Side-chain replacements in a nanobody against a LytTR family DNA-binding protein

The starting design is a nanobody of 121 residues, modelled against a LytTR family transcriptional regulator DNA-binding domain-containing protein from Eubacteriales. Every structure here, and every gain, loss or tie, is a computed estimate rather than a measurement.

Target sequence: MDPKRNKESNQGYIPVITRKESSKVWIKEILYIEKELRLIKIYTAGRVYSFYGKLDDIMKYLDDNFYRCHRSCVVNLDKILRMEKGIFYLEGGKTLRVGQNNYQYTRSYYRRFLEKNDKAKEFE

Starting nanobody: QVQLVESGGGLVQAGGSLRLSCAASGYTSSGRGMGWFRQAPGKEREGVAAMNKSGSITLYADSVKGRFTISRDKGKNTVYLQMDSLKPEDTATYYCAADGMGFDESIYDHWGQGTQVTVSS

The two are predicted to dock like this:
Amino acid sequence: MDPKRNKESNQGYIPVITRKESSKVWIKEILYIEKELRLIKIYTAGRVYSFYGKLDDIMKYLDDNFYRCHRSCVVNLDKILRMEKGIFYLEGGKTLRVGQNNYQYTRSYYRRFLEKNDKAKEFE
Amino acid sequence: QVQLVESGGGLVQAGGSLRLSCAASGYTSSGRGMGWFRQAPGKEREGVAAMNKSGSITLYADSVKGRFTISRDKGKNTVYLQMDSLKPEDTATYYCAADGMGFDESIYDHWGQGTQVTVSS
């Protein structure tokens, strides 16, 4: 099934189509994404979506809110409550550790993310 | 198949400038995190500059901050490294990397072959 969406979706979801189900995974509900071997797991507040795939294929749907903190892990920065001592604290009590090799750059990235997102919506 | 091709390297005197280019092909869409790394002879490869998918967030190694600027063509998969006020210690092979974040080499999925930059004193 070739996607009719050669361009990334502007509706804010990842289409997950498997033999068992077809789902929309709303990007703003994603907390983080992990890859274990060949299995992609997308964690949301409501459920975990699991399927075989490449992380690269999922990355094309994601916006700048998402940070690849590890080769096998991508976190939604909009779902980070704080970063402290090399740890991201997510909604729902989840934590993700940032590797020391990338700590200073990740800290700078998160700071700039917060500053850029202060650019508020435009007036009507 | 993704391919990254760097260009723009060369020999330059200290204080001079160079602009490196990295053309990426084989992507079906743009908006990938990109980075520039460098490796001097006998040293470990190190991160130099990185940018997010849209180019709205850029990061620099302290050793190049204020002298180097990473940028990209809007709507294309070409990234640049403008290098000003070059110093002999900037001499290295410069590599473009794609589909990663920051300066952790292990996160980047694709790498170019490198382009040599030599800064003479």

Residues are numbered sequentially along each chain, not by an antibody scheme. The binder's CDR2 loop hydrogen-bonds to the target's Asp64 and lays Ile57 and Leu59 along a target helix bearing Tyr105, Tyr109, Arg112 and Phe113. CDR3 covers the target strand from Tyr67 to His70 and reaches the loop residues Arg71 and Asn102, while Arg32 in CDR1 pairs with the target's Asp56. Each trial alters the best design so far, called the parent.

The first trial puts valine in place of the binder's Ser56, which hydrogen-bonds to the target's Asp64. If you make this replacement, predicted binding goes down sharply. The variant has no reliable pose from which to read contacts, but valine lacks a hydroxyl and probably makes a poor neighbour for the carboxylate.

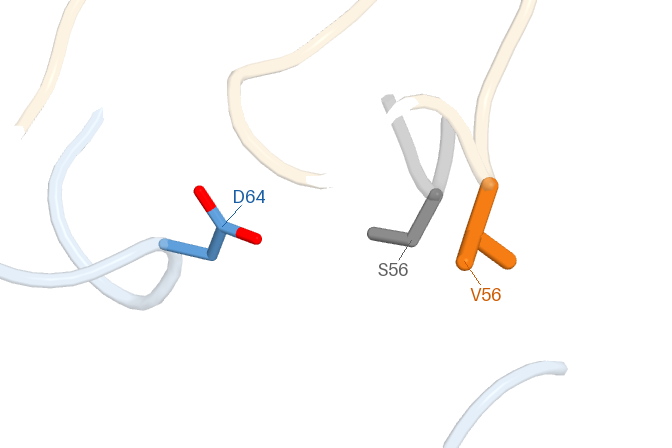
Valine in place of Ser56 near the target's Asp64, with the old side chain gray, the new one orange and target residues blue. Each close-up shows one of several predicted models, with close polar atoms joined by dashes; only those that persist from model to model count as bonds in the text.

Next comes isoleucine in place of Asp104, a CDR3 residue resting against the target's Asn102. Predicted affinity stands far below that of the parent. The complex cannot be modelled with confidence; a branched hydrocarbon may be ill suited to this polar target loop.

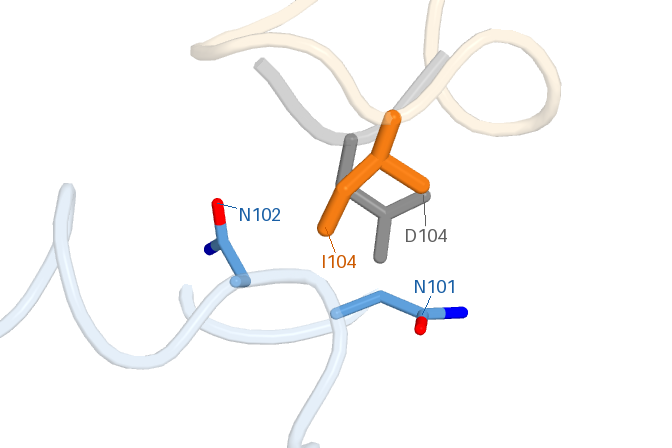
Isoleucine in place of Asp104, with the target's Asn101 and Asn102.

The third trial has valine in place of the binder's Ile107, which lies against the target's Arg68 and His70. Once this replacement is made, the binder is expected to grip more loosely than the parent. Its placement is uncertain, but valine is a carbon shorter and may cover that strand less fully.

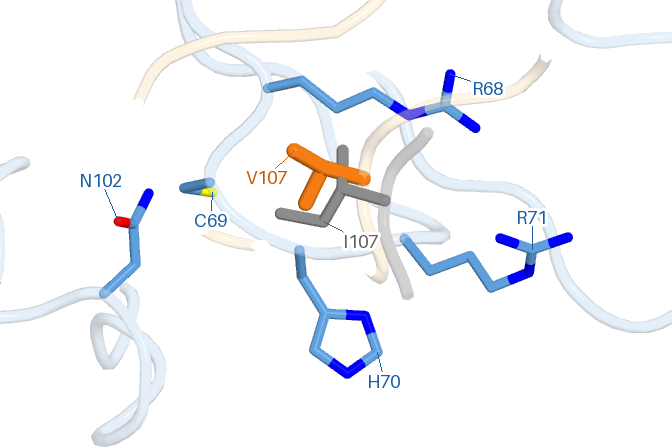
Valine in place of Ile107, with target residues including Arg68, His70 and Arg71.

The fourth returns to the binder's Asp104, beside the target's Asn102, and substitutes serine. With serine in place, the binder is predicted to underperform the parent, though less severely than with isoleucine. Again no dependable pose emerges. Polarity alone seems insufficient, so aspartate's charge or shape probably matters.

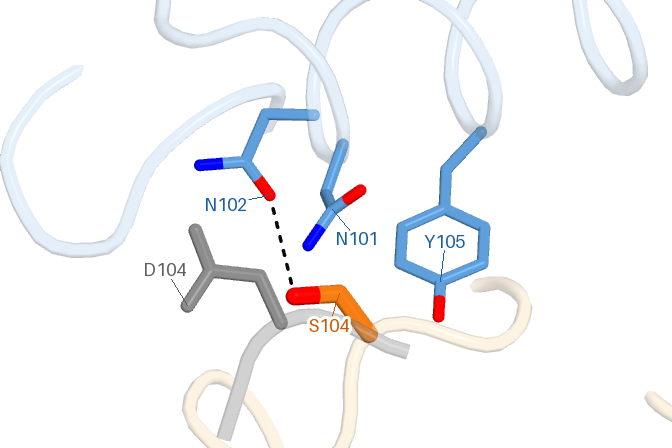
Serine in place of Asp104, with the target's Asn101, Asn102 and Tyr105.

The fifth puts proline in place of Ser56, the CDR2 residue bonded to the target's Asp64. Versus the parent, this variant is predicted to be much the weaker binder, and its pose is unresolved. Proline restricts the backbone, but the simplest inference covering valine too is that the starting design relies on a small polar residue here.

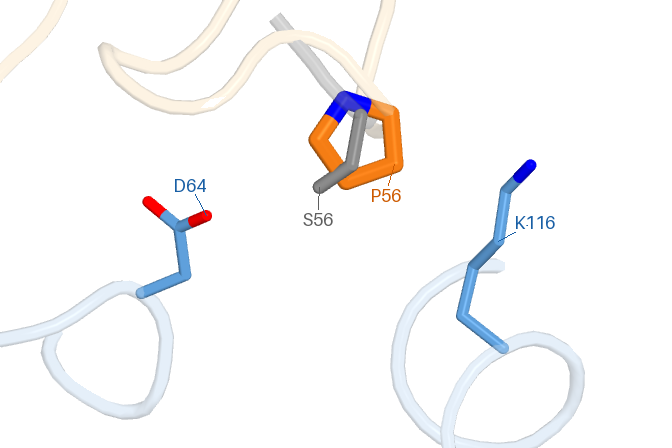
Proline in place of Ser56, laid onto the parent's pose, with the target's Asp64 and Lys116.

The sixth trial places asparagine at Asp99 in CDR3, which only grazes the target's Arg68. Predicted affinity relative to the parent rises. Asn99 hydrogen-bonds to the target's Asp56 and forms a backbone hydrogen bond with Arg68, as the binder's Ile107 now does too. The likely reason is that an amide can donate a hydrogen bond to Asp56, whereas a carboxylate of the same size would repel it. This variant becomes the parent.

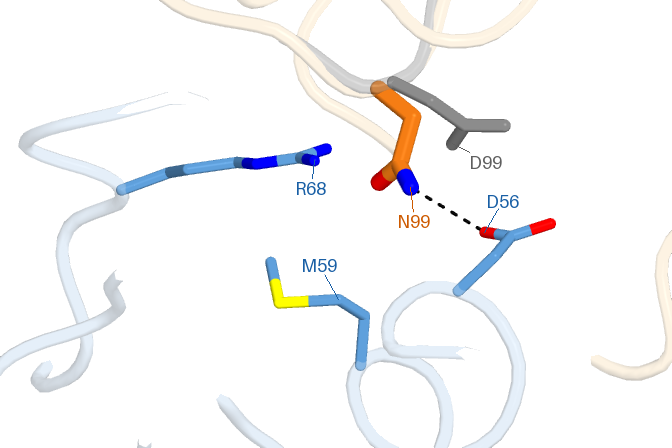
Asparagine in place of Asp99, with the target's Asp56, Met59 and Arg68.

The seventh puts tyrosine in place of the binder's Arg32, the salt-bridge partner of the target's Asp56. With this replacement, computed binding goes up. Tyr32 leans on the target's Met59, while the binder's Asn52 gains a backbone hydrogen bond with target Tyr105 and its Ser54 loses one with target Asp64. Perhaps an aromatic ring against methionine is worth more than the ion pair, especially with Asn99 already engaging Asp56. Tyr32 is carried forward.

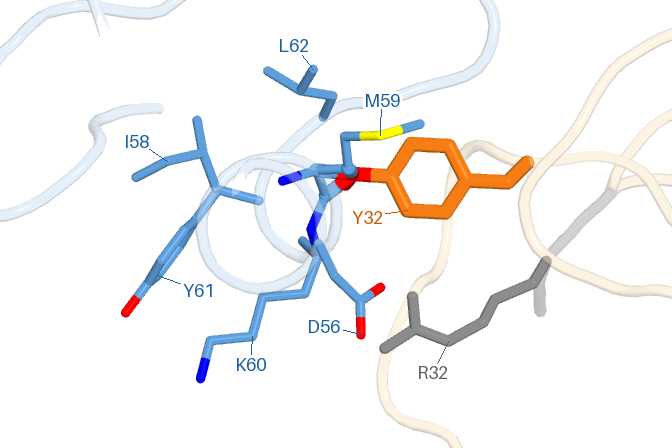
Tyrosine in place of Arg32, with target residues including Asp56, Met59 and Lys60.

The eighth tries tyrosine in place of Ser106 in CDR3, which in this parent just brushes the target's Arg71. Predicted affinity stands about level with the parent's. Tyr106 makes a backbone hydrogen bond with Arg71, and the target's Tyr105 gains the binder's Ala50 as a neighbour while losing Asn52 and Ile57. The ring itself seems to add little, and serine stays.

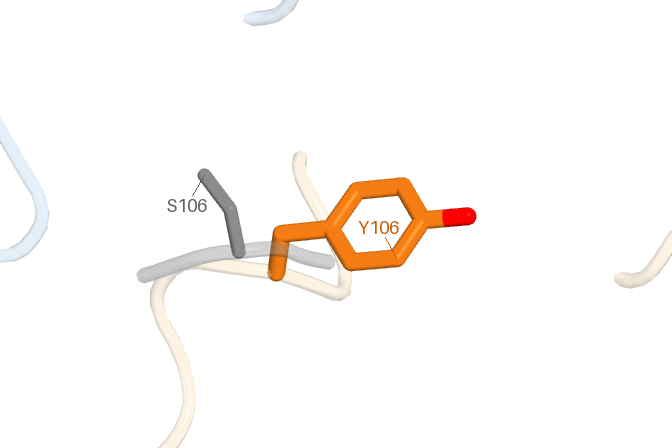
Tyrosine in place of Ser106, with no target residue close enough to be drawn.

The ninth brings proline in place of Gly33, a CDR1 residue with no lasting target contact. The binder is now expected to grip more tightly than the parent. Pro33 makes no steady contact either, but the interface shifts. The binder's Ala50 meets target Tyr105, its Asn52 meets target Asp64, and its Lys53 hydrogen-bonds to the backbone of target Lys60. Meanwhile Tyr32 leaves Met59, and Asn52 and Ile57 let go of Tyr105. Proline may act indirectly, by stiffening a flexible stretch of backbone. It joins the parent.

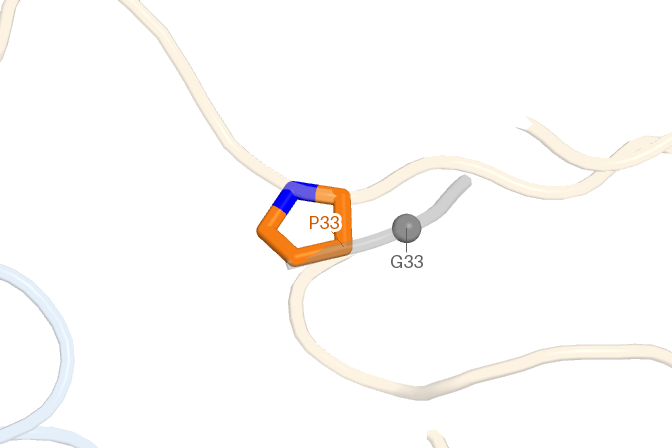
Proline in place of Gly33, with no target residue near enough to appear.

The tenth trial has histidine in place of the binder's Met101, which touches the target's Tyr67 and Arg68 and makes a backbone hydrogen bond with Asn102. With histidine in place, the binder is predicted to outperform the parent. His101 keeps the Tyr67 and Asn102 interactions, touches target Tyr109 and hydrogen-bonds to the backbone of Arg68. Elsewhere the binder's Ser56 reaches target Lys116, and its Ile107 loses touch with target Arg71. Histidine probably suits this spot because it offers both a ring for the tyrosines and a polar nitrogen for the backbone. It is kept.

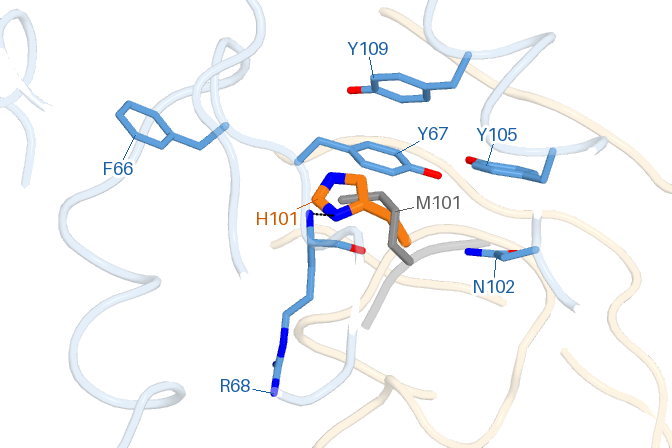
Histidine in place of Met101, with target residues including Tyr67, Arg68, Asn102 and Tyr109.

The eleventh puts arginine in place of Ser54 in CDR2, which in this parent bonds to the target's Asp64 through both backbone and side chain. The variant is predicted to be about as good a binder as the parent. Arg54 retains only the backbone bond and forms no salt bridge, while the binder's Asn52 switches its hydrogen bond from target Tyr109 to Asp64. These changes plausibly cancel, and the parent is unchanged.

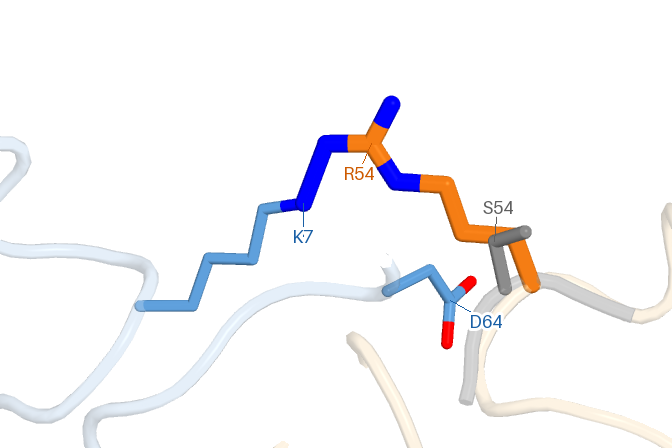
Arginine in place of Ser54, with the target's Lys7 and Asp64.

The twelfth places aspartate at Gly102 in CDR3, which lightly touches the target's Asn102 and Tyr105. Computed affinity relative to the parent falls. Asp102 hydrogen-bonds to target Tyr67 and presses on Asn102, and the binder's His101 gains contacts with target Phe66 and Arg68. However, His101 loses its bond to Asn102, and the binder's Ala50 and Asn52 lose their respective links to target Tyr105 and Tyr109. Adding a side chain here probably disturbs the surrounding fit more than the new bonds repay, so glycine remains.

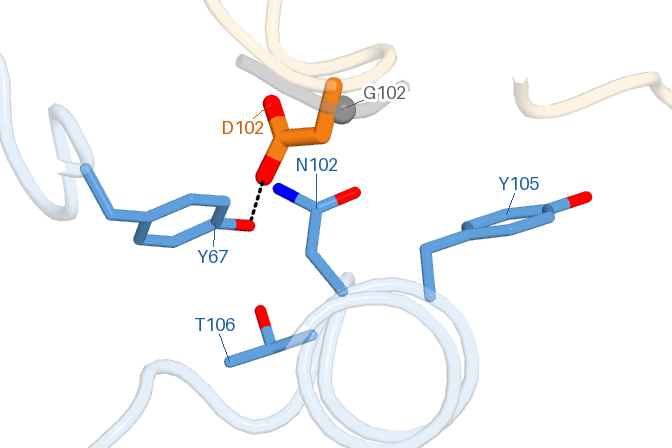
Aspartate in place of Gly102, with the target's Tyr67, Asn102, Tyr105 and Thr106.

The thirteenth tries arginine in place of the binder's Ser106, which by now has a backbone hydrogen bond with the target's Arg71. Predicted binding stays roughly put. Arg106 merely skims the target's Arg71 and Asn101. As with tyrosine, a larger side chain seems to find little to hold, and serine is retained.

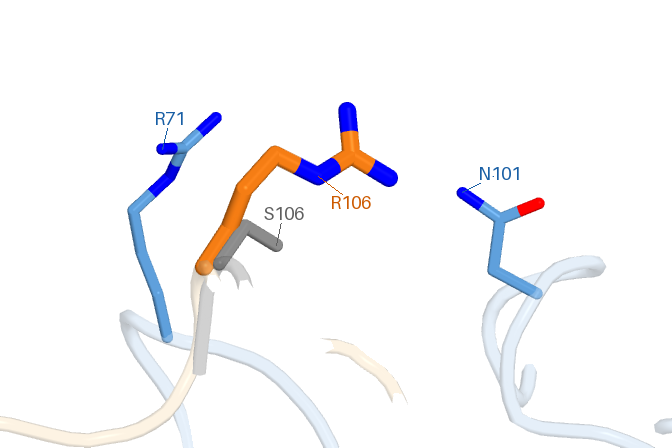
Arginine in place of Ser106, with the target's Arg71 and Asn101.

The fourteenth has tryptophan in place of Tyr27, a CDR1 residue without steady target contact. Modelled affinity stands about level with the parent's. Trp27 also stays off the target, which likely explains the tie, although the binder's Asn99 gains a hydrogen bond to the backbone of target Asp56. The replacement is not adopted.

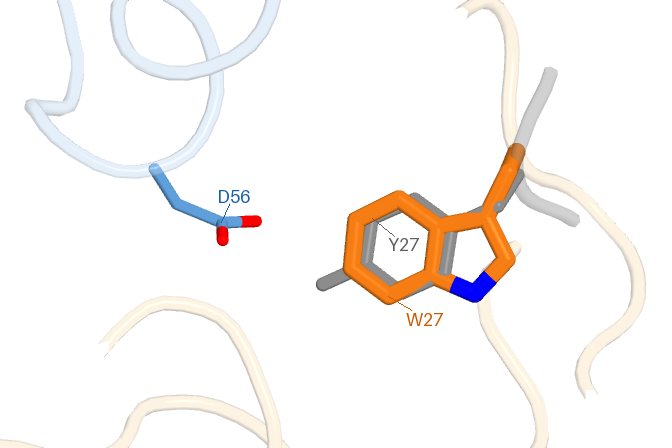
Tryptophan in place of Tyr27, with the target's Asp56.

The fifteenth puts aspartate in place of the binder's Leu59, which lies along the target's Tyr105, Ser108 and Tyr109. The binder is expected to grip about as tightly as the parent. Asp59 keeps only Tyr105 of these but forms a salt bridge with target Arg112. The binder's Ile57 also parts from target Phe113, and its Asp109 from target Asp56. The ion pair seems to offset the lost nonpolar contact, and leucine stays.

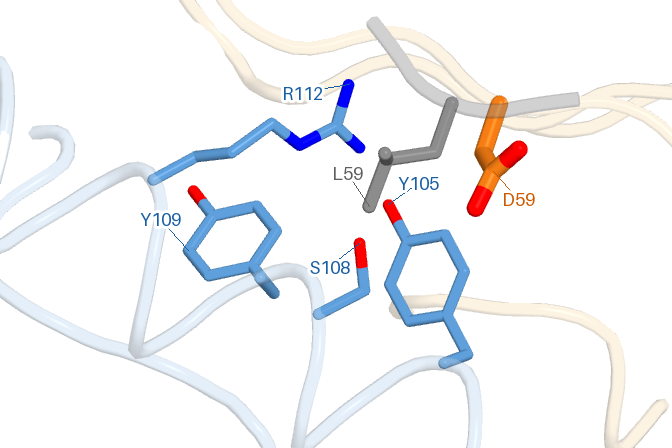
Aspartate in place of Leu59, with the target's Tyr105, Ser108, Tyr109 and Arg112.

The best design overall carries Tyr32, Pro33, Asn99 and His101. It is predicted to bind far better than the starting design, with a confidently modelled interface.

Final nanobody: QVQLVESGGGLVQAGGSLRLSCAASGYTSSGYPMGWFRQAPGKEREGVAAMNKSGSITLYADSVKGRFTISRDKGKNTVYLQMDSLKPEDTATYYCAANGHGFDESIYDHWGQGTQVTVSS

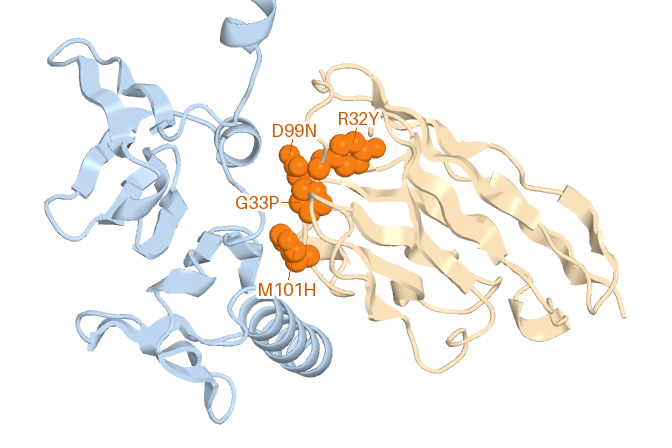
The whole final complex, with the target pale blue, the binder pale orange and the side chains that differ from the start as orange spheres.

Against this target, the predictions favor a CDR3 with a neutral hydrogen-bond donor at position 99 facing the target's Asp56, and a polar ring at 101 among the target's Tyr67, Arg68 and Tyr109. They favor keeping the binder's Gly102 and Asp104 by the target's Asn102 loop, and Ile107 over its Arg68 and His70. In CDR2, polar residues at 52 to 54 hold the target's Asp64, and nonpolar Ile57 and Leu59 cover the helix around its Tyr109, though aspartate serves about equally at 59. In CDR1, tyrosine at 32 and proline at 33 are preferred even without steady target contact, while larger side chains at binder positions 27, 54 and 106 bring no clear predicted gain.

The predictions argue against a negative charge at binder position 99 or 102, valine at 107, and isoleucine or serine at 104. They also disfavor valine or proline at 56, as tested in the starting design, where Ser56 bonds to the target's Asp64.